# Reading substitutions in a minibinder against a hemerythrin-like protein

The target, a hemerythrin-like domain-containing protein from Pontibacter sp. SGAir0037: MQPEHVNIHHEVVHDTATELVLHNGERWQVDETTIHSMRLLQAILQEHAFFYENRTPEAYQVLGQILQEEMQQVNTHCTLKGEAHDMLHVYLKPFEEDAKLLNGNSLATASTAYERMNDHIQLFDTYFK

The starting design, a 94-residue minibinder: GREEILEKIEEVFNEAIDKYEEEKEEEGYSLEDIYILTFARNATRLHMVYLRNNEDLSNKEIVKQAAYYLKYILEVQGLDDDELIDIILELFNQ

Predicted complex (target, then binder):
């Protein structure tokens, strides 16, 4: 039986990281800047949840713009390299895609994307430290 | 109108946050302080939209609620400093 997750070495992780996994059963080490950025994203999402009466296309569009701006700052300031960097981008990709959906005109699409983002942001501490 | 008031509130909040950030930079501030202040700016943007959508508030209530909301979000993030709120209130009294 081949433990596919254990075979993720420097070469395989560089080329083939397509799913969110632990690093040999441990969380991936990230830098302090990344930790603070994820806390910021989570705080922004939580503020929107507290104001449930403001579930309008405009509110989701502004939320999406804010989240995309912060995601751009993560990419600009990231000093993380190697396997941890690759895994962080695997983690962030669906979050980035959902943030773009918030900018649309469909309230149903935006609301569903927001709920996925809320679920997804909770996974960060499971995989990273 | 109401939209003009909301735009002015956002301008005042961002100006107050900029002044407060300059003071923290001169004193030396942490990476944590930077992210808290970034949160304050972003929460301000969201709150302006939330206030716009709440048609039951008068223009005076909007100004007061915005000031207390900003104070609240800074306190939750660990930036418990009345100076920023005092700056905001002073700017709105002109």
């Amino acid at each position: 039986m081949q433990p596919e997750h254990v075979n993720i070495h420097h070469e395989v992780v560089h080329d083939t990281a397509t799913e969110l996994v632990l690093h040999n059963g441990e969380r991936w080490q990230v830098d302090e800047t990344t930790i603070h950025s994820m806390r910021l994203l989570q705080a922004i999402l939580q503020e929107h949840a507290f104001f449930y009466e403001n579930r309008t296309p405009e509110a989701y569009q502004v939320l999406g713009q804010i989240l995309q701006e912060e995601m751009q700052q993560v990419n600009t300031h990231c000093t993380l390299k190697g396997e941890a960097h690759d895994m962080l981008h695997v983690y962030l990709k669906p979050f980035e895609e959902d943030a773009k959906l918030l900018n649309g005109n469909s309230l149903a699409t935006a609301s569903t994307a927001y709920e996925r983002m809320n679920d997804h942001i909770q996974l960060f501490d499971t995989y990273f430290k | 109108g109401r939209e003009e008031i909301l735009e002015k509130i956002e301008e005042v909040f961002n100006e107050a946050i900029d002044k407060y950030e300059e003071e923290k930079e001169e004193e030396g501030y942490s990476l944590e302080d930077i992210y808290i202040l970034t949160f304050a700016r972003n929460a301000t943007r969201l709150h302006m939209v939330y206030l716009r959508n709440n048609e039951d508030l008068s223009n005076k209530e909007i100004v007061k609620q915005a000031a207390y909301y900003l104070k609240y979000i800074l306190e939750v993030q660990g930036l418990d400093d009345d100076e920023l709120i005092d700056i905001i209130l002073e700017l709105f009294n002109q």

The site is a mostly helical face of the target, with hydrophobic L40, I44, F51, V62, L63 and I66 among charged R39, E47, E58, E69 and E70. The binder lays its second helix, including residues 31 to 53, along this face, and its third helix reaches the target through Y69. All structures and outcomes here come from a prediction model, and none has been measured. Each variant is built on the best design so far and compared with it.

## Y50->K

What follows when a second-helix tyrosine becomes lysine?

The calculation strongly disfavors Y50->K, and the starting design stays. Binder Y50 lies against target H48, F51 and N54 and hydrogen bonds to H48. With lysine, the model finds no reliable placement for the binder. A flexible, charged chain probably cannot replace a flat ring that offers both a packing surface and a hydroxyl.

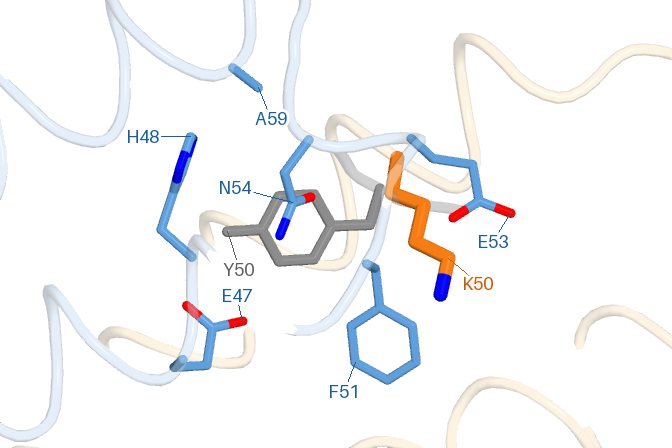
Y50->K near target H48, F51 and N54, with the old side chain gray, the new one orange and target residues blue. Each close-up shows one of several predicted models, with close polar atoms joined by dashes; the discussion ignores those that don't recur across predictions.

## L31->I/Y35->N/R52->L

How does the binder respond to changes at both ends of its second helix?

This variant is expected to be a much weaker binder and is dropped. In the starting design, L31 touches target E32 and H36, Y35 covers target H36, S37 and L40 with a hydrogen bond to S37, and R52 forms a salt bridge with target E58. The variant has no dependable docked structure. Losing the ring or the charge pair could each be costly, but their effects cannot be separated.

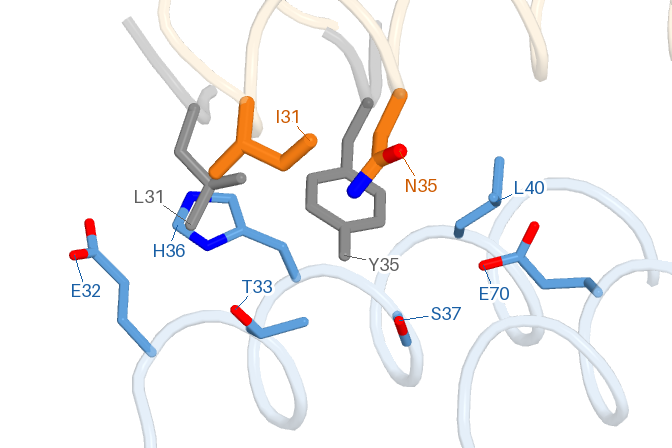
Y35->N and L31->I, laid onto the earlier design's pose, near target E32, H36, S37 and L40.

## E32->D/Y69->G

What happens when an acid is shortened and a third-helix tyrosine loses its side chain?

The pair is predicted to bind more tightly, and both substitutions are carried forward. Binder E32 has a hydrogen bond to target H36 and a salt bridge to target R39, whereas D32 only grazes H36. G69 gives up the tyrosine's hydrogen bond to target E47, and binder Y35, F39 and Y50 lose some contacts too.

In exchange, binder I73 now meets target E47 and F51, and binder Q77 meets target A43. Removing the bulky ring may let the third helix settle closer, although neither substitution is tested alone.

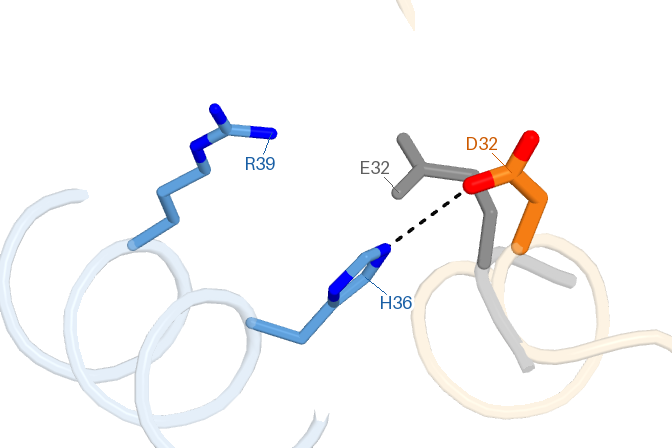
E32->D beside target H36 and R39.

## R45->V/Y50->S/N53->R

Where do three substitutions in the later turns of the second helix lead?

They are heavily disfavored by the calculation and are not kept. In the best design so far, R45 rests on target I66 and pairs with target E69, Y50 touches target F51, and N53 hydrogen bonds to target T56. The model cannot dock the variant with confidence. Valine removes a charge pair and arginine changes the reach at position 53, while serine, like lysine earlier, removes the ring at 50. Any of these could contribute.

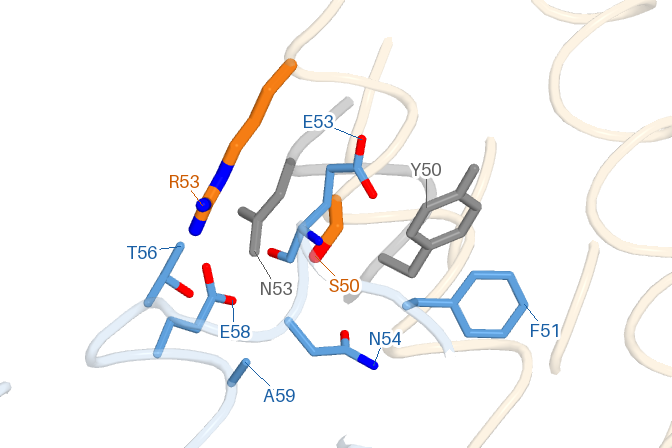
Y50->S and N53->R, laid onto the earlier design's pose, near target F51, N54 and T56.

## T38->M/V49->N

What is the effect of making one small residue longer and another polar?

Much weaker binding is predicted, so the variant is set aside. Binder T38 sits against target L40, and binder V49 nestles among target E58, A59 and V62. No trustworthy complex emerges after the change. Asparagine may bring unsatisfied polar groups into a nonpolar contact, and methionine may crowd L40.

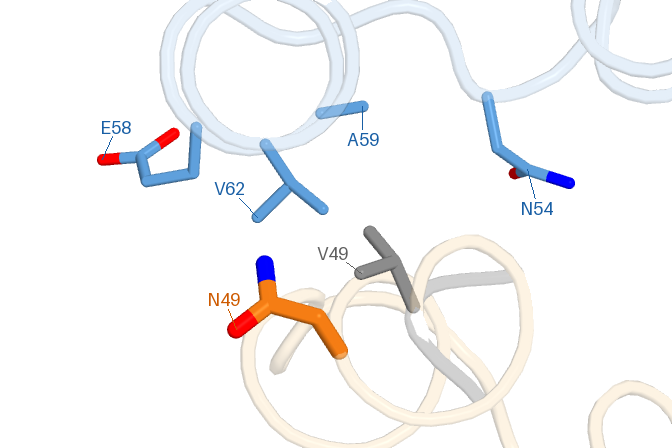
V49->N among target N54, E58, A59 and V62.

## L46->F/Y72->E

How does the design fare with a ring added to the second helix and one removed from the third?

The calculation disfavors this pair by a wide margin, and it is discarded. Binder L46 contacts target E47, H48 and V62, while F46 lies against target I44, E47, Y52 and I66. Position 72 moves from target F50 to F51. Binder L31 loses target E32, binder Y50 loses F51, and binder N53 loses its hydrogen bond to target T56. Losses at both ends of the helix suggest that the binder shifts, perhaps to accommodate the larger ring.

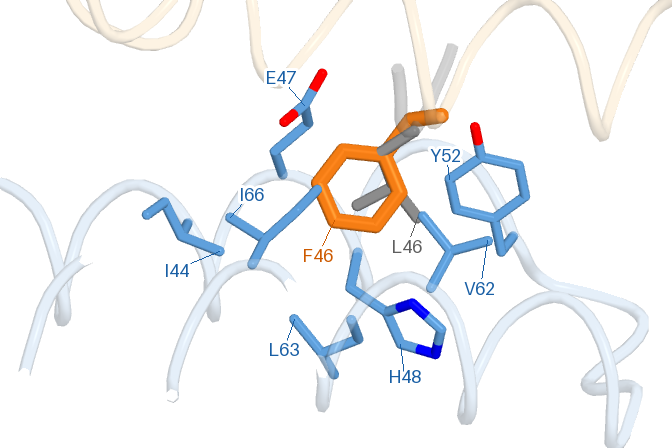
L46->F among target I44, E47, H48, Y52, V62 and I66.

## A43->Q

What does glutamine do in place of an alanine midway along the second helix?

A43->Q is expected to be a far weaker binder and goes no further. The binder's alanine makes only a glancing contact with target E47, yet glutamine leaves the model without a credible binding arrangement. The likely inference is that there is little room here. A residue with little contact can still matter by being small.

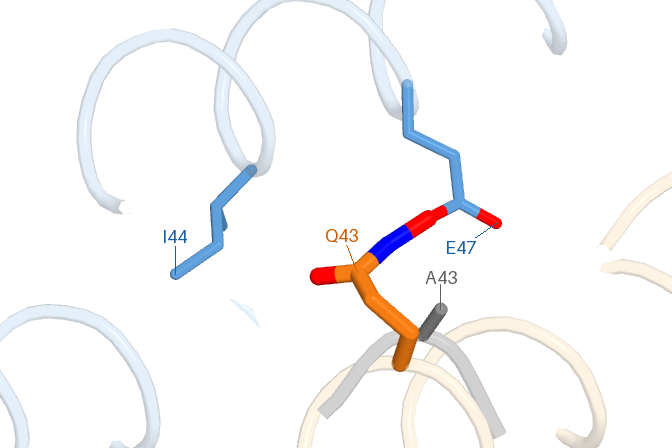
A43->Q beside target I44 and E47.

## Y35->F/N42->K

What comes of removing a hydroxyl and adding a positive charge on the second helix?

The calculation favors this variant, which becomes the best design so far. F35 covers target H36, R39 and L40 just as the tyrosine does. That tyrosine has already lost its hydrogen bond to target S37, so the hydroxyl may be dispensable.

Binder N42 touches target I66 and hydrogen bonds to target E70. K42 keeps I66, adds target L40 and forms a salt bridge with E70. Lysine plausibly suits this spot because its hydrocarbon stem can cross nonpolar residues while its tip reaches an acid. Nearby, binder H47 gains a hydrogen bond to target E47, and binder L46 trades target E47 and H48 for I66. The credit belongs to the pair.

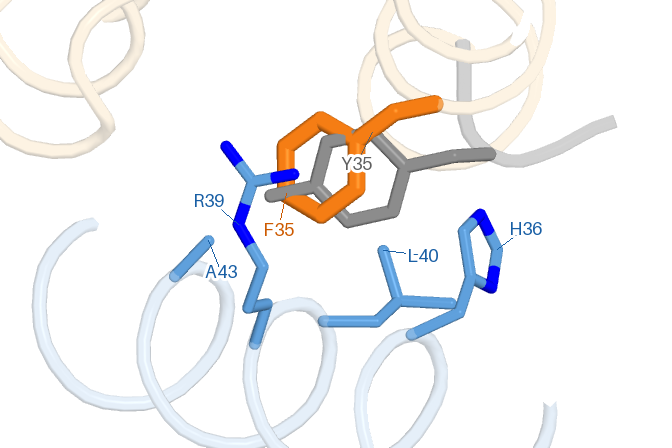
Y35->F against target H36, R39, L40 and A43.

## G69->R/I73->Y

How do two larger side chains on the third helix affect the design?

This variant is predicted to bind more weakly and is not retained. Where binder G69 hardly reaches the target, R69 contacts target F50 and F51. Y73 keeps the isoleucine's contacts with target Q46 and E47 but exchanges target A43 for F50. The binder's N54 also loses a hydrogen bond to target E53. Despite the new contacts, the extra bulk may hold the third helix away from its preferred position.

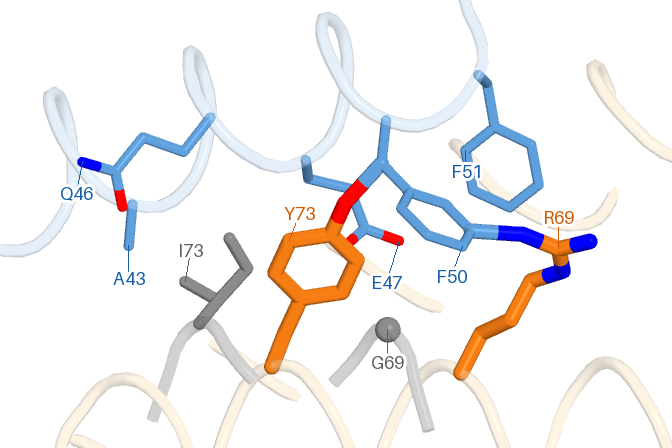
I73->Y and G69->R near target A43, Q46, E47, F50 and F51.

## I34->K/A66->L/L79->I

What results from three changes around the edge of the interface?

A stronger binder is expected, and all three are kept. Binder A66 scarcely reaches target F51, but L66 rests against its ring. Position 34 still only brushes target H36, and position 79, in a loop, only brushes target R39. Binder H47 loses some packing against target E47. The hydrophobic contact at 66 is the most evident explanation, though it is not isolated.

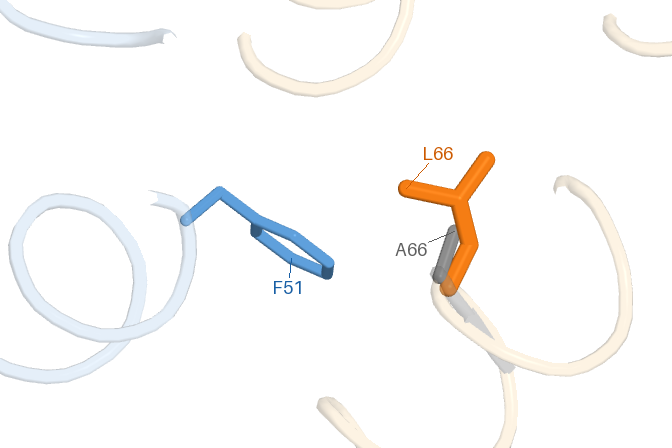
A66->L next to target F51.

## K34->E/Y72->E

What happens with a glutamate on each of the two contacting helices?

Predicted binding is essentially unchanged, so the best design so far keeps K34 and Y72. Position 34 remains at the fringe of target H36, and E72 touches target F50 as the tyrosine does. Binder F39 picks up target I44, and binder H47 regains packing on target E47. Both substituted positions appear tolerant, which points to L46->F as the likelier cause of the earlier loss with Y72->E.

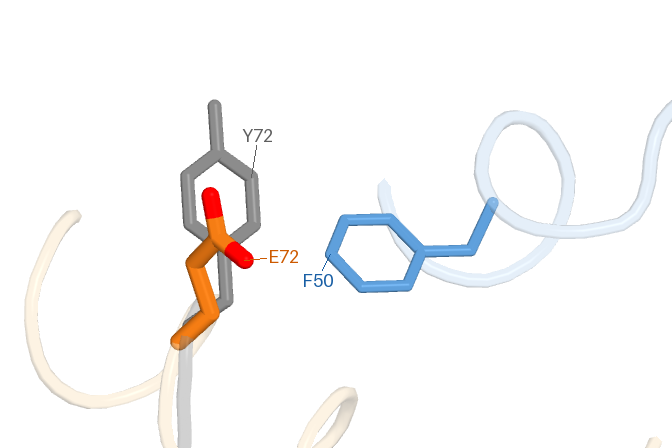
Y72->E next to target F50.

## F39->Y/R45->N/V76->Y

How do two new tyrosines and an asparagine change the prediction?

Together they are sharply disfavored by the calculation and are left behind. Beforehand, binder F39 lies on target A43 and E47, R45 spans target I66 and E69, and V76 just reaches target Q46. Afterward, the binder's placement is uncertain. Asparagine cannot preserve the salt bridge to E69, and either tyrosine might crowd the interface.

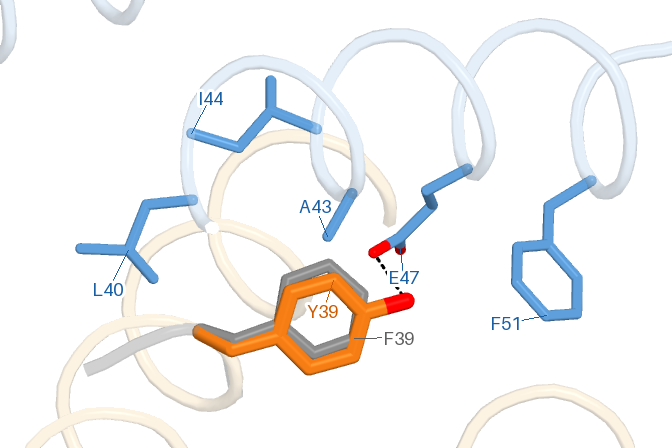
F39->Y near target L40, A43, I44, E47 and F51.

## T38->S

What difference does one methyl group on the second helix make?

T38->S is expected to be a weaker binder, so threonine stays. Serine still touches target L40 and adds a hydrogen bond to target H36. However, binder L66 loses target F51, and binder Q77 loses a hydrogen bond to target Q42. The threonine methyl may help seat the binder against L40, and the new hydrogen bond apparently does not compensate.

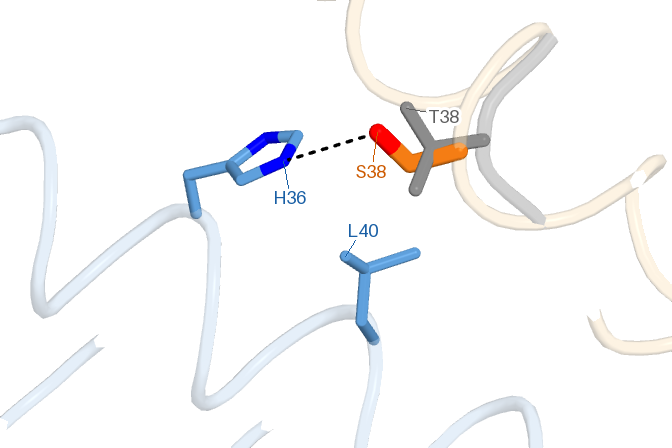
T38->S beside target H36 and L40.

## I73->V

What about one carbon fewer on the third helix?

I73->V is predicted to bind more tightly and is carried forward. Valine retains the isoleucine's contacts with target A43, Q46 and E47, while binder F39 gains target I44 and binder H47 packs against target E47. The smaller side chain may allow a closer fit, consistent with the loss when tyrosine is tried here alongside G69->R.

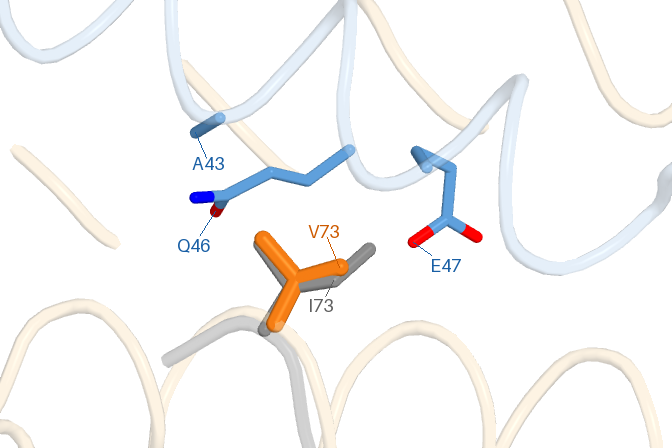
I73->V against target A43, Q46 and E47.

## F39->Y/L57->K

How does a tyrosine at 39 fare alongside a lysine in a binder loop?

The prediction is for much weaker binding, and neither substitution is kept. Y39 retains the ring's contacts with target A43, I44 and E47 and adds a hydrogen bond to E47. K57 skims target E53, where leucine has no consistent contact. Binder Q65 and V76 gain contacts, but binder F35 loses target H36 and binder A43 loses target E47. These contacts do not readily explain so large a drop.

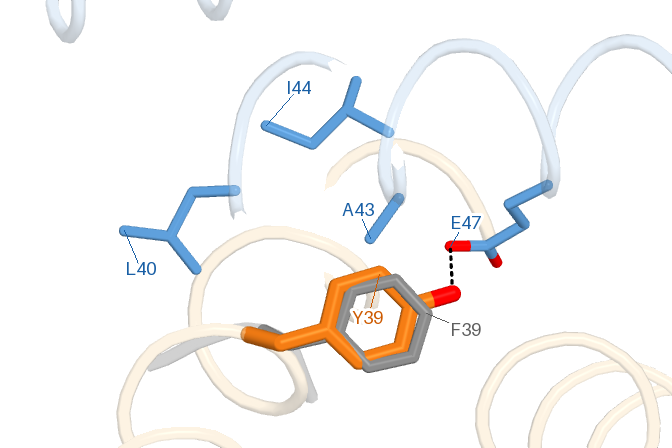
F39->Y with target L40, A43, I44 and E47.

## F39->Y/Y72->E

What if the same tyrosine is paired with glutamate at 72?

The calculation disfavors this variant, leaving the best design so far in place. Y39 again hydrogen bonds to target E47, though it no longer packs against it, and E72 keeps the contact with target F50. Since Y72->E is tolerated alongside K34->E, suspicion falls on the added hydroxyl at 39.

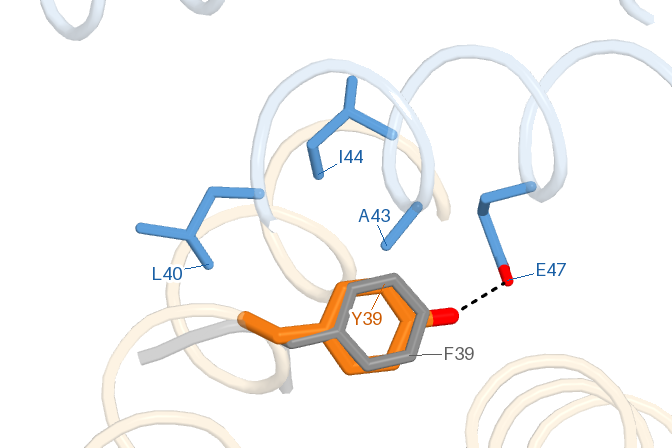
F39->Y beside target L40, A43, I44 and E47.

## F39->Y/Y68->E

And with the glutamate at 68 instead?

A far weaker binder is expected, and the pair is dropped. Position 68 barely reaches target F50 with either side chain, and Y39 once more hydrogen bonds to target E47. Binder K42 loses target I44, binder A43 loses E47, and binder Y50 rearranges its contacts. Every variant containing F39->Y is disfavored, perhaps because the hydroxyl disturbs close packing, although it is never tested alone.

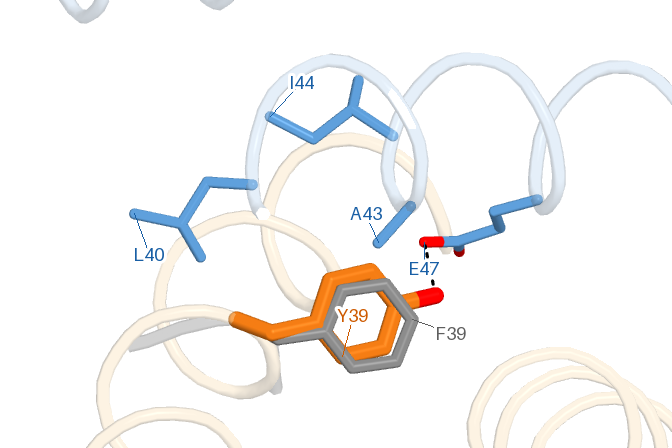
F39->Y among target L40, A43, I44 and E47.

## What the predictions favor

The best design overall carries E32->D/I34->K/Y35->F/N42->K/A66->L/Y69->G/I73->V/L79->I. It has a confidently modelled interface and is predicted to bind much more tightly than the starting design.

Its sequence: GREEILEKIEEVFNEAIDKYEEEKEEEGYSLDDKFILTFARKATRLHMVYLRNNEDLSNKEIVKQLAYGLKYVLEVQGIDDDELIDIILELFNQ

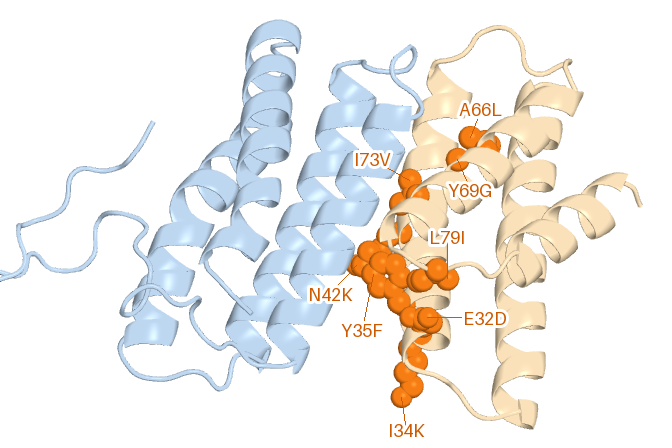
The final complex, with the target pale blue, the binder pale orange and side chains that differ from the start as orange spheres.

The predictions favor a largely nonpolar strip on the binder's second helix. F35 and T38 cover target L40, F39 lies on target A43 and I44, and L46 and V49 meet target L63 and V62. Y50 sets its ring against target H48 and F51. Complementary charges flank this strip, with binder D32 paired to target R39, K42 to target E70 and R45 to target E69. Binder H47 and N53 hydrogen bond to target E47 and T56.

On the third helix, the calculation favors small residues at 69 and 73, leucine at 66 against target F51, and Q77 hydrogen bonding to target R39, Q42 and Q46. Binder positions 34 and 72 appear forgiving.

The clearest substitutions to avoid are lysine at 50, glutamine at 43 and serine at 38, each disfavored alone. Evidence from combined substitutions also argues against tyrosine at 39, extra bulk at 46 or 73, a polar residue at 49 and loss of arginine at 45. On this target, the model seems to reward a close fit more than an added hydrogen bond.